User: The target is a DUF6894 domain-containing protein from Alphaproteobacteria.

Target sequence: MPNYYLVFSDIHEAAPSDPIEFADLHHAYLAVCASIPGIAQELLIERKDPLAASCVIADDKGRNLMTVPFTDVLSPSEWRPTKARRRPHGWPRSARSRDDLALASFRRMFGPVDAGCVLMTPEMHIVEMNRFGARHSHVDPEAIRGRSIYGIFADLHGAPKANFTKFMSLAQAGAASQITDLPYLVLDAEGQTTNGWWNARTWPIFDDDENLLGFVEWAEPFTAPTRGGRTKVTVAQKSV

Starting minibinder sequence: SKLTEEELEEILEQLKKMLEAMEKNDDEEAEKLLEELLEDPEKIKAMLRSLKDDPEQMTKLIRRMFKIFANQ

Folding the sequences together gives this model.
């Protein structure tokens, strides 16, 4: 079984765990989620904000495989009843000019597209979603900035969640990847939510030094499956 | 979203020229052609629909956008 390293961020400081064996990344994710309520309670005792915390799952080469924000598990209403919404944690702070560049490029290229498009950090935090995506996901684009992509799909469970997690893990590793016939909620012709399917792709964004800055997801909803309803996750053959 | 077939063909020809300029590392020509495509939302949609199933070209396009804005 492969070894994984967990790095819990309580906003400012983190140290990697000892190596932990899991069957795969999905099992590592589930174990992290199970640990979060206990860690969140400890953070509250220390007067820290558990809604701002996350866990990075890394491989034995130190590569960041997944970032699990505590908001994947914690309900904001239960852990911080409303006074004001938290500002989203987005792009890394040390690259502000790169943040502006990536955001401007995304808005220019993907803003007008009639598919759901999302710009994400390597930690899978939403930088921005285009108008089509926000409408078809029933989200307030201001409220989702900085949140984990996993946190806005609360109805994703079981095998669909495992397949979506695998799809995102490939993107986080810098691959252009795709997922076909992911079952999830869609809008019908009357604007009501119903069961449907999504086909999605990711494309990585690299800086001049080949560091992964993030990725773009392009997602299209369907009321009927396009490939027989069996979800498939692949690496695109002509990716960088 | 209501492009005639002739209009779509013109957009795809513009895209082809832009991609050829990228292959030749002609940054000024690639930037000029891309800016022309980016001025019209219908051209943007057509370009991206043509490229969405070609991850190599889409990734190159995204990286070129970074370069264009970096040179502003």
């Amino acid at each position: 079984m492969p070894n994984y390293y967990l790095v819990f961020s309580d906003i400012h400081e983190a140290a990697p765990s000892d190596p932990i064996e899991f069957a795969d990344l999905h099992h590592a994710y589930l174990a992290v989620c199970a640990s979060i309520p206990g860690i969140a309670q400890e953070l509250l005792i220390e007067r820290k904000d558990p809604l701002a915390a996350s866990c990075v799952i890394a491989d034995d080469k130190g590569r960041n495989l997944m970032t699990v924000p505590f908001t994947d598990v914690l309900s904001p209403s239960e852990w911080r009843p409303t006074k004001a919404r938290r500002r989203p944690h987005g792009w890394p702070r040390s690259a502000r000019s790169r943040d502006d560049l990536a955001l401007a490029s995304f808005r220019r290229m993907f803003g007008p597209v009639d598919a759901g498009c999302v710009l994400m950090t390597p930690e899978m935090h939403i930088v921005e979603m285009n108008r089509f995506g926000a409408r078809h996901s029933h989200v307030d684009p201001e409220a989702i900035r900085g949140r984990s992509i996993y946190g806005i799909f609360a109805d994703l469970h079981g095998a669909p969640k495992a397949n979506f997690t695998k799809f995102m893990s490939l993107a986080q590793a810098g691959a252009a990847s795709q997922i076909t016939d992911l079952p999830y909620l869609v809008l019908d012709a009357e604007g009501q939510t119903t069961n449907g399917w999504w086909n999605a792709r990711t494309w990585p964004i690299f800086d001049d030094d080949e560091n992964l800055l993030g990725f773009v997801e392009w997602a299209e909803p369907f009321t009927a499956p396009t490939r027989g309803g069996r979800t498939k996750v692949t690496v695109a053959q002509k990716s960088v | 979203s209501k492009l005639t077939e002739e209009e779509l063909e013109e957009i795809l020809e513009q895209l082809k020229k832009m991609l050829e300029a990228m292959e030749k590392n002609d940054d000024e020509e690639a930037e000029k052609l891309l800016e022309e495509l980016l001025e019209d939302p219908e051209k943007i949609k057509a370009m991206l629909r043509s490229l969405k199933d070609d991850p190599e070209q889409m990734t190159k396009l995204i990286r070129r956008m970074f370069k264009i804005f970096a040179n502003q």

Expert: However plausible they seem, the structures and binding effects described here are predictions, not measurements.

User: What does I44V+M58H+F66I do to the binder?

Expert: Predicted binding is far weaker, so the starting design remains the incumbent. In that design, binder Ile44 rests on target Met109 and Pro112, Met58 on target Trp203, and Phe66 among target Leu101, Ala102, Ser105, Ile205 and Leu213. The mutant cannot be placed reliably, so its contacts are unknown, and no single substitution can be blamed.

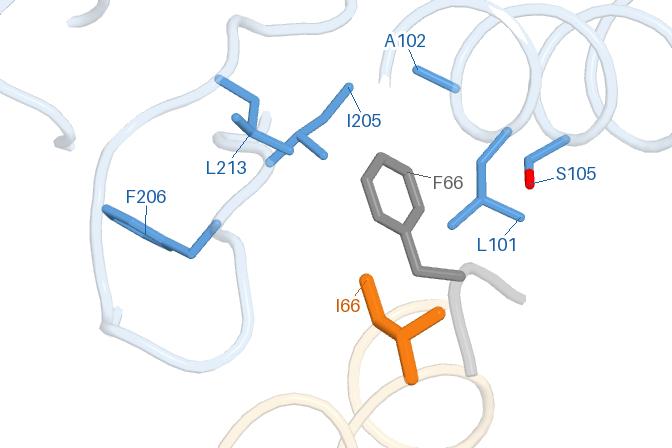
F66I is overlaid on the incumbent's pose, with the old side chain gray, the new one orange, and target residues including Leu101, Ile205 and Leu213 blue. In every panel, a dashed line is a polar contact in that particular model; the discussion ignores those that don't recur across predictions.

User: What about F69L?

Expert: Computed binding is about level, and the incumbent stays. Binder Phe69 touches target Leu101, Ala104, Ser105 and Arg108, whereas leucine reaches only Ser105. The ring's wider coverage apparently adds little.

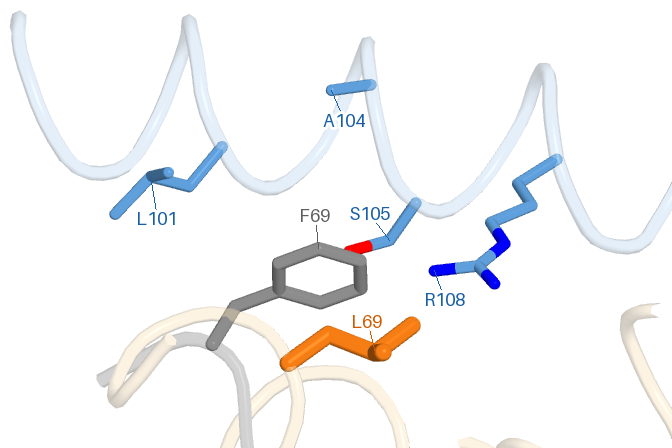
F69L is shown with target Leu101, Ala104, Ser105 and Arg108.

User: How does M58F fare?

Expert: It is strongly disfavored by the calculation and is dropped. Binder Met58 lies against target Trp203, and this substitution alone leaves no dependable bound arrangement. Both side chains are hydrophobic, so shape may be the issue: methionine can bend into spaces that exclude a rigid ring.

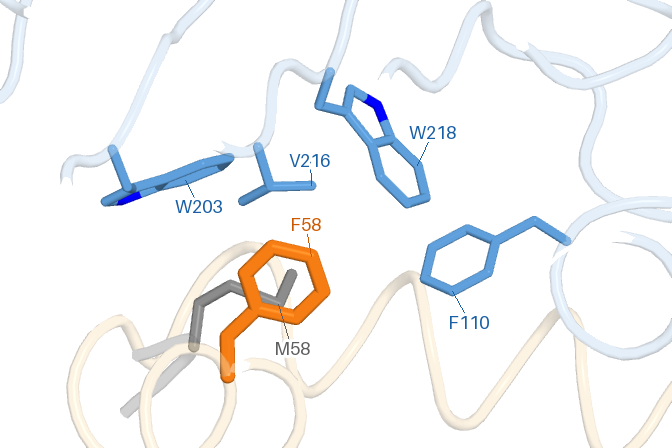
M58F appears beside target Phe110, Trp203, Val216 and Trp218.

User: And L48H, in the binder's third helix?

Expert: Computed binding goes down, so leucine stays. Binder Leu48 sits against target Met109, Phe110 and Trp218. Histidine keeps those neighbors, adds target Val113 and hydrogen-bonds to the Met109 backbone, while binder Lys52 slips off target Trp203. The new bond probably does not repay placing a polar ring in hydrophobic surroundings.

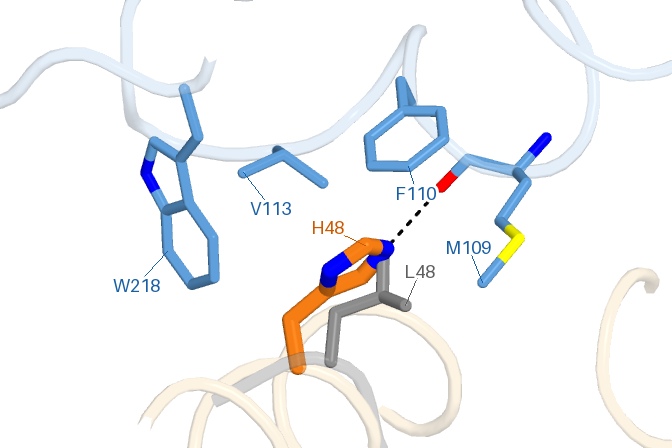
L48H is drawn among target Met109, Phe110, Val113 and Trp218.

User: What happens with M65N, in the fourth helix?

Expert: Predicted binding is stronger, and this mutant becomes the incumbent. Binder Met65 leans on target Ser105 and Met109. Asparagine still touches Met109 and forms a hydrogen bond with the Ser105 backbone. Its short amide seems well placed to satisfy a polar group that methionine cannot.

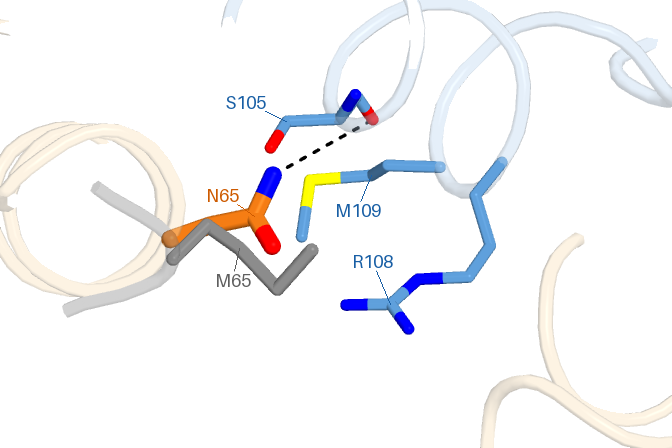
M65N is shown near target Ser105, Arg108 and Met109.

User: What comes of adding R49D+T59W+N65S?

Expert: Computed binding falls sharply, and none of these is kept. Binder Arg49 forms salt bridges with target Asp114 and Glu220, whereas aspartate brings a like charge near Glu220. Binder position 59 trades target Pro204 for Phe206. Binder Ser65 still hydrogen-bonds to target Ser105 but no longer reaches Met109. The charge reversal is a plausible cause, though it is not tested alone.

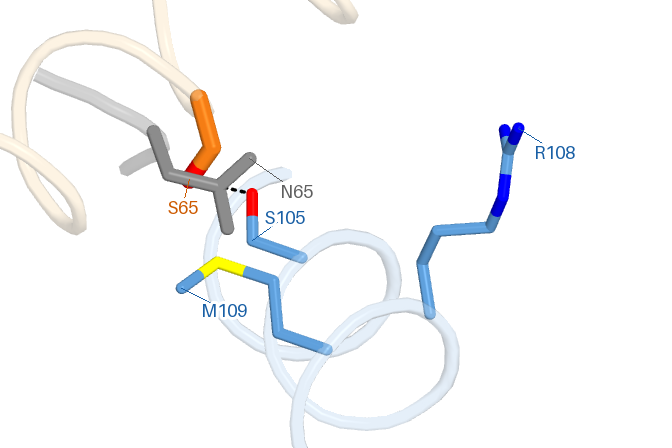
N65S appears with target Ser105, Arg108 and Met109.

User: How about E31S+L61V+F66Y?

Expert: The calculation favors it, and all three substitutions pass into the new incumbent. Binder position 31 has no lasting target contact either way, and Val61 touches target Met109 as leucine does. Binder Phe66 meets only target Ala102 in the previous incumbent, while tyrosine also reaches Leu101, Asp207 and Leu213. A ring with a hydroxyl may suit that partly polar patch, but the credit cannot be divided. Elsewhere, binder Ile62 gains contact with target Met109, and binder Glu35 loses its salt bridge to target Arg108.

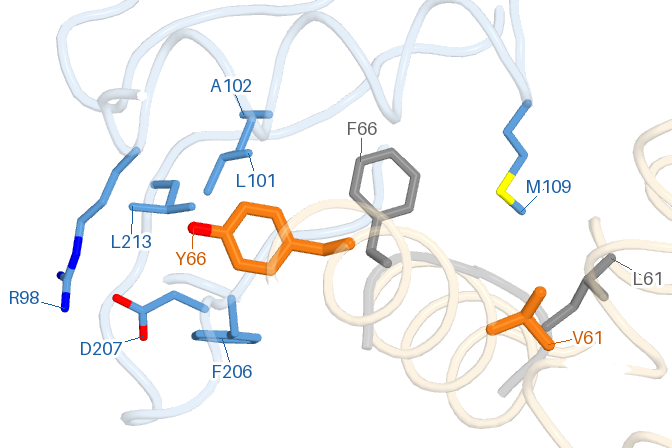
F66Y and L61V are shown with target Leu101, Ala102, Met109, Asp207 and Leu213.

User: What does L38D do in the binder's second helix?

Expert: Predicted binding is much weaker, so Leu38 is retained. It lies against target Arg108 and Met109. Aspartate makes a salt bridge with Arg108 but loses Met109, suggesting that an ion pair is a poor replacement for nonpolar packing here.

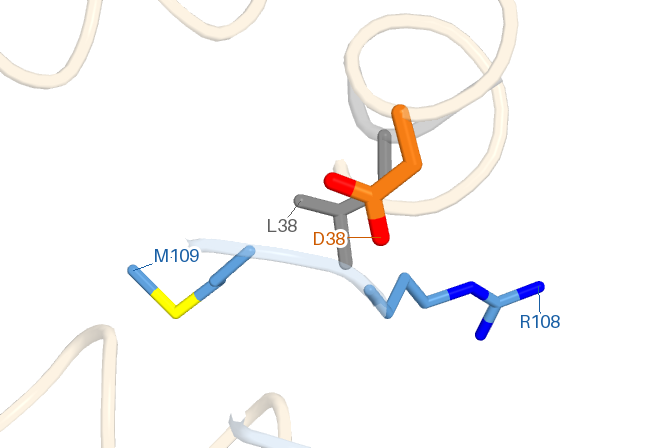
L38D is drawn beside target Arg108 and Met109.

User: And I44T?

Expert: Computed binding hardly moves, and the incumbent stands. Binder Ile44 contacts target Pro112, while threonine touches both Pro112 and Met109. This position seems to accept a smaller, more polar branched side chain.

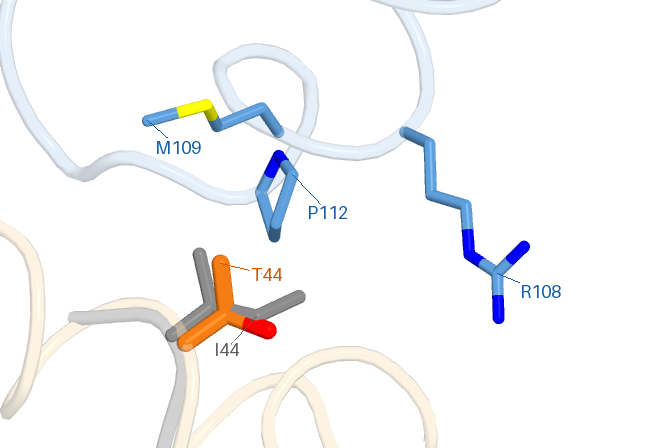
I44T appears near target Arg108, Met109 and Pro112.

User: What is the effect of L38F?

Expert: The calculation has no clear preference, so leucine stays. Binder Phe38 covers target Arg108 and Met109 just as leucine does. Taken with L38D, this suggests that hydrophobic character matters more here than exact shape.

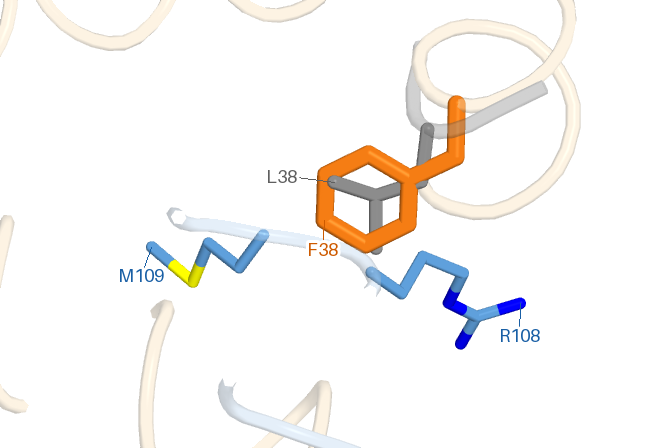
L38F is shown against target Arg108 and Met109.

User: How does D54Q+P55Q+I62F turn out?

Expert: It is heavily disfavored by the calculation and is discarded. In the incumbent, binder Asp54 touches target Lys238, Pro55 meets target Ala236, Gln237 and Lys238, and Ile62 nestles among target Met109, Phe110, Trp203 and Ile205. The mutant has no trustworthy placement. Crowding at position 62 or losing the proline that starts the fourth helix could contribute, but these effects cannot be separated.

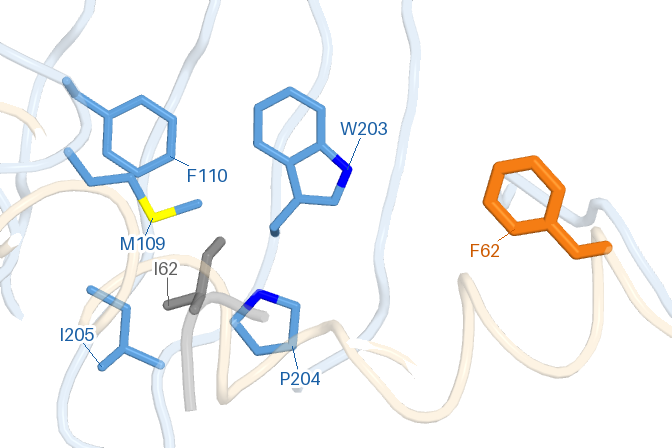
I62F is overlaid on the incumbent's pose, with target Met109, Phe110, Trp203 and Ile205.

User: What about D54N+R63K+Y66I?

Expert: Predicted binding is essentially unchanged, and the incumbent is kept. Binder Asn54 lets go of target Lys238, while Lys63 preserves arginine's salt bridge to target Glu210 and also touches Asp207 and Asp208. Binder Ile66 only grazes the patch around target Leu101 and Ala102 where tyrosine sits. An aromatic ring there appears dispensable, at least in this combination.

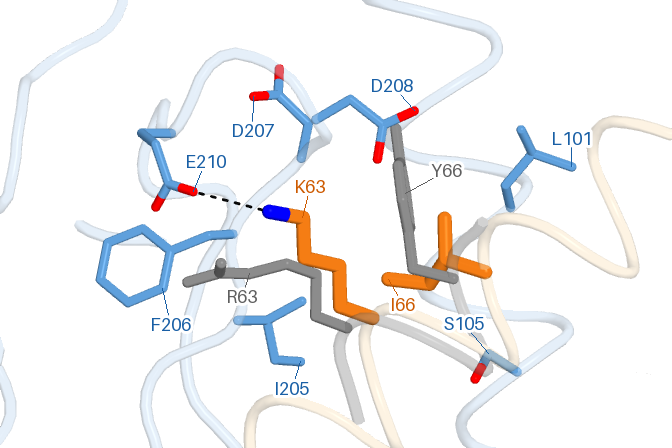
Y66I and R63K appear with target Leu101, Ile205, Asp207, Asp208 and Glu210.

User: What does L48W give?

Expert: Computed binding drops steeply, so Leu48 stays. Tryptophan keeps leucine's contacts with target Met109, Phe110, Val113 and Trp218, and adds target Trp203 and a hydrogen bond to the Met109 backbone. These contacts do not explain the loss. Since histidine is also disfavored, the site may prefer a compact aliphatic side chain to a rigid ring bearing a polar nitrogen.

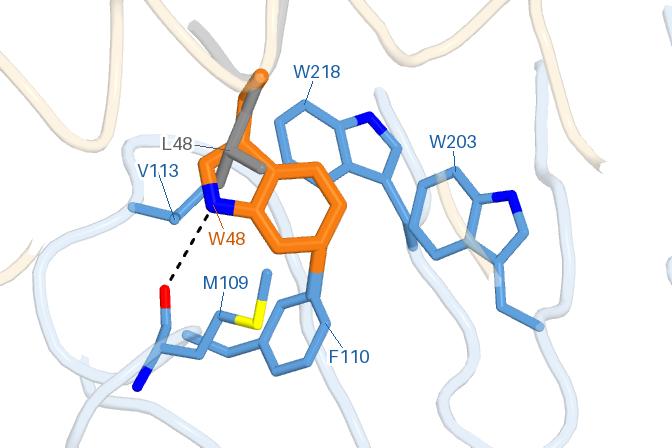
L48W is drawn among target Met109, Phe110, Val113, Trp203 and Trp218.

User: And F69Y?

Expert: Predicted binding is about the same, and phenylalanine is retained. Binder Tyr69 keeps the contacts with target Ala104, Ser105 and Arg108 and adds Leu101. As with F69L, the extent of contact here seems to matter little.

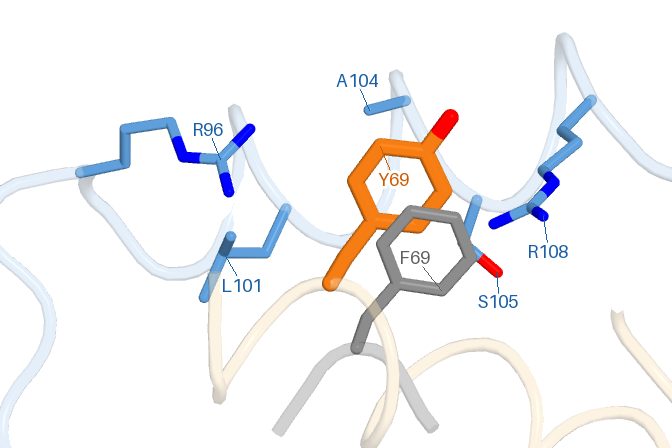
F69Y is shown beside target Leu101, Ala104, Ser105 and Arg108.

User: What happens with K52M?

Expert: Computed binding goes up, making this mutant the incumbent. Binder Lys52, in the third helix, lies on target Trp203 and Trp218 and has a backbone hydrogen bond to target Arg201. Methionine preserves all of this and also packs against Arg201. It probably suits the tryptophans while removing a positive charge from the arginine's neighborhood.

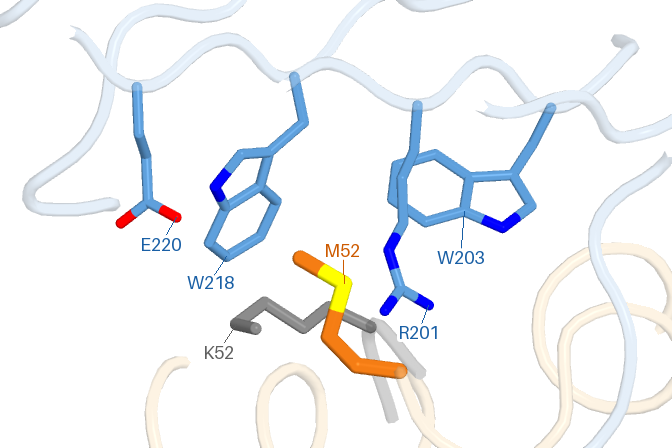
K52M appears with target Arg201, Trp203, Trp218 and Glu220.

User: How does M58V+I62V+Y66R compare?

Expert: Predicted binding is far weaker, and the incumbent holds. There, binder Met58 and Ile62 share target Trp203, Ile62 also meets target Met109 and Phe110, and binder Tyr66 covers the patch around target Leu101. No convincing complex emerges for the mutant. The shorter valines may leave a gap over Trp203, although no substitution is isolated.

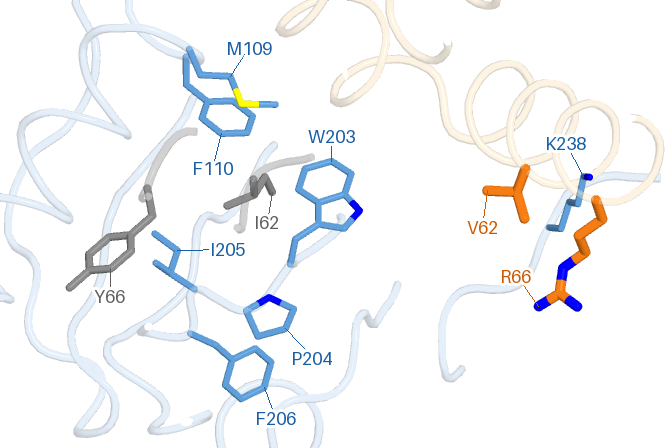
Y66R and I62V are overlaid on the incumbent's pose, near target Met109, Phe110, Trp203 and Phe206.

User: What about M52K+Y66R+F69L?

Expert: Computed binding is roughly even, so the incumbent is unchanged. Binder Lys52 stays on both target tryptophans and forms a salt bridge with target Glu220, but brings its charge near Arg201. Of tyrosine's target partners, binder Arg66 keeps only Ala102, adding a hydrogen bond to the target's Phe206 backbone. Binder Leu69 loses target Arg108. Reversing K52M alone should cost something, so the other substitutions may compensate. Arginine's acceptance here also casts suspicion on the valines in the preceding mutant.

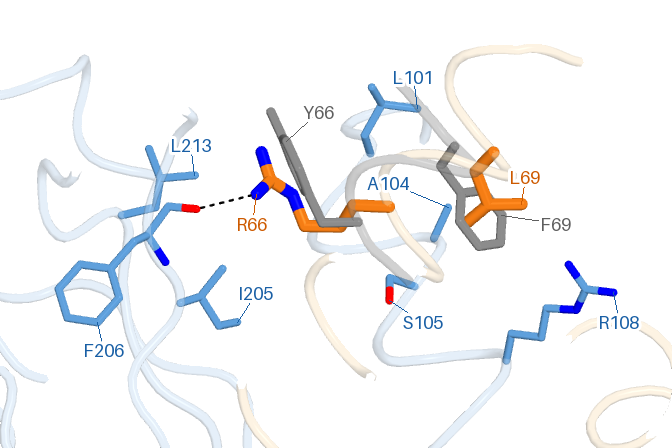
Y66R and F69L are shown with target Leu101, Ala104, Ser105, Arg108 and Phe206.

User: Which design is best overall, and what does this target want from a binder?

Expert: The best carries E31S+K52M+L61V+M65N+F66Y. Its predicted binding is far stronger than the starting design's, and its interface is modelled with confidence.

Final sequence: SKLTEEELEEILEQLKKMLEAMEKNDDEEASKLLEELLEDPEKIKAMLRSLMDDPEQMTKVIRRNYKIFANQ

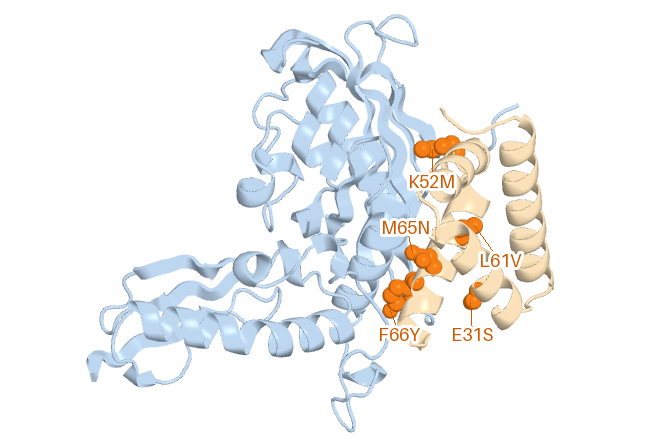
The whole final complex is shown with the target pale blue, the binder pale orange, and side chains that differ from the start as orange spheres.

The predictions favor a binder whose third and fourth helices lay nonaromatic, hydrophobic side chains over target Met109, Phe110, Trp203 and Trp218. That means leucine at binder position 48, methionine at 52 and 58, and probably isoleucine at 62, which is varied only in combinations.

Around this core, they favor a hydrophobic residue at binder position 38 and asparagine at 65, where it can hydrogen-bond to the target's Ser105 backbone. Positive charges at binder positions 49 and 63 complement target Glu220 and Glu210, though neither is tested alone. Binder Tyr66 belongs to a favored combination but appears replaceable, and positions 44 and 69 tolerate the single substitutions tried.

The predictions argue against histidine or tryptophan at 48, phenylalanine at 58 and aspartate at 38, and less certainly against resizing Ile62 or placing an acid at 49. At 38 and 48, an added salt bridge or hydrogen bond does not appear to make up for losing a well-fitting hydrophobic side chain.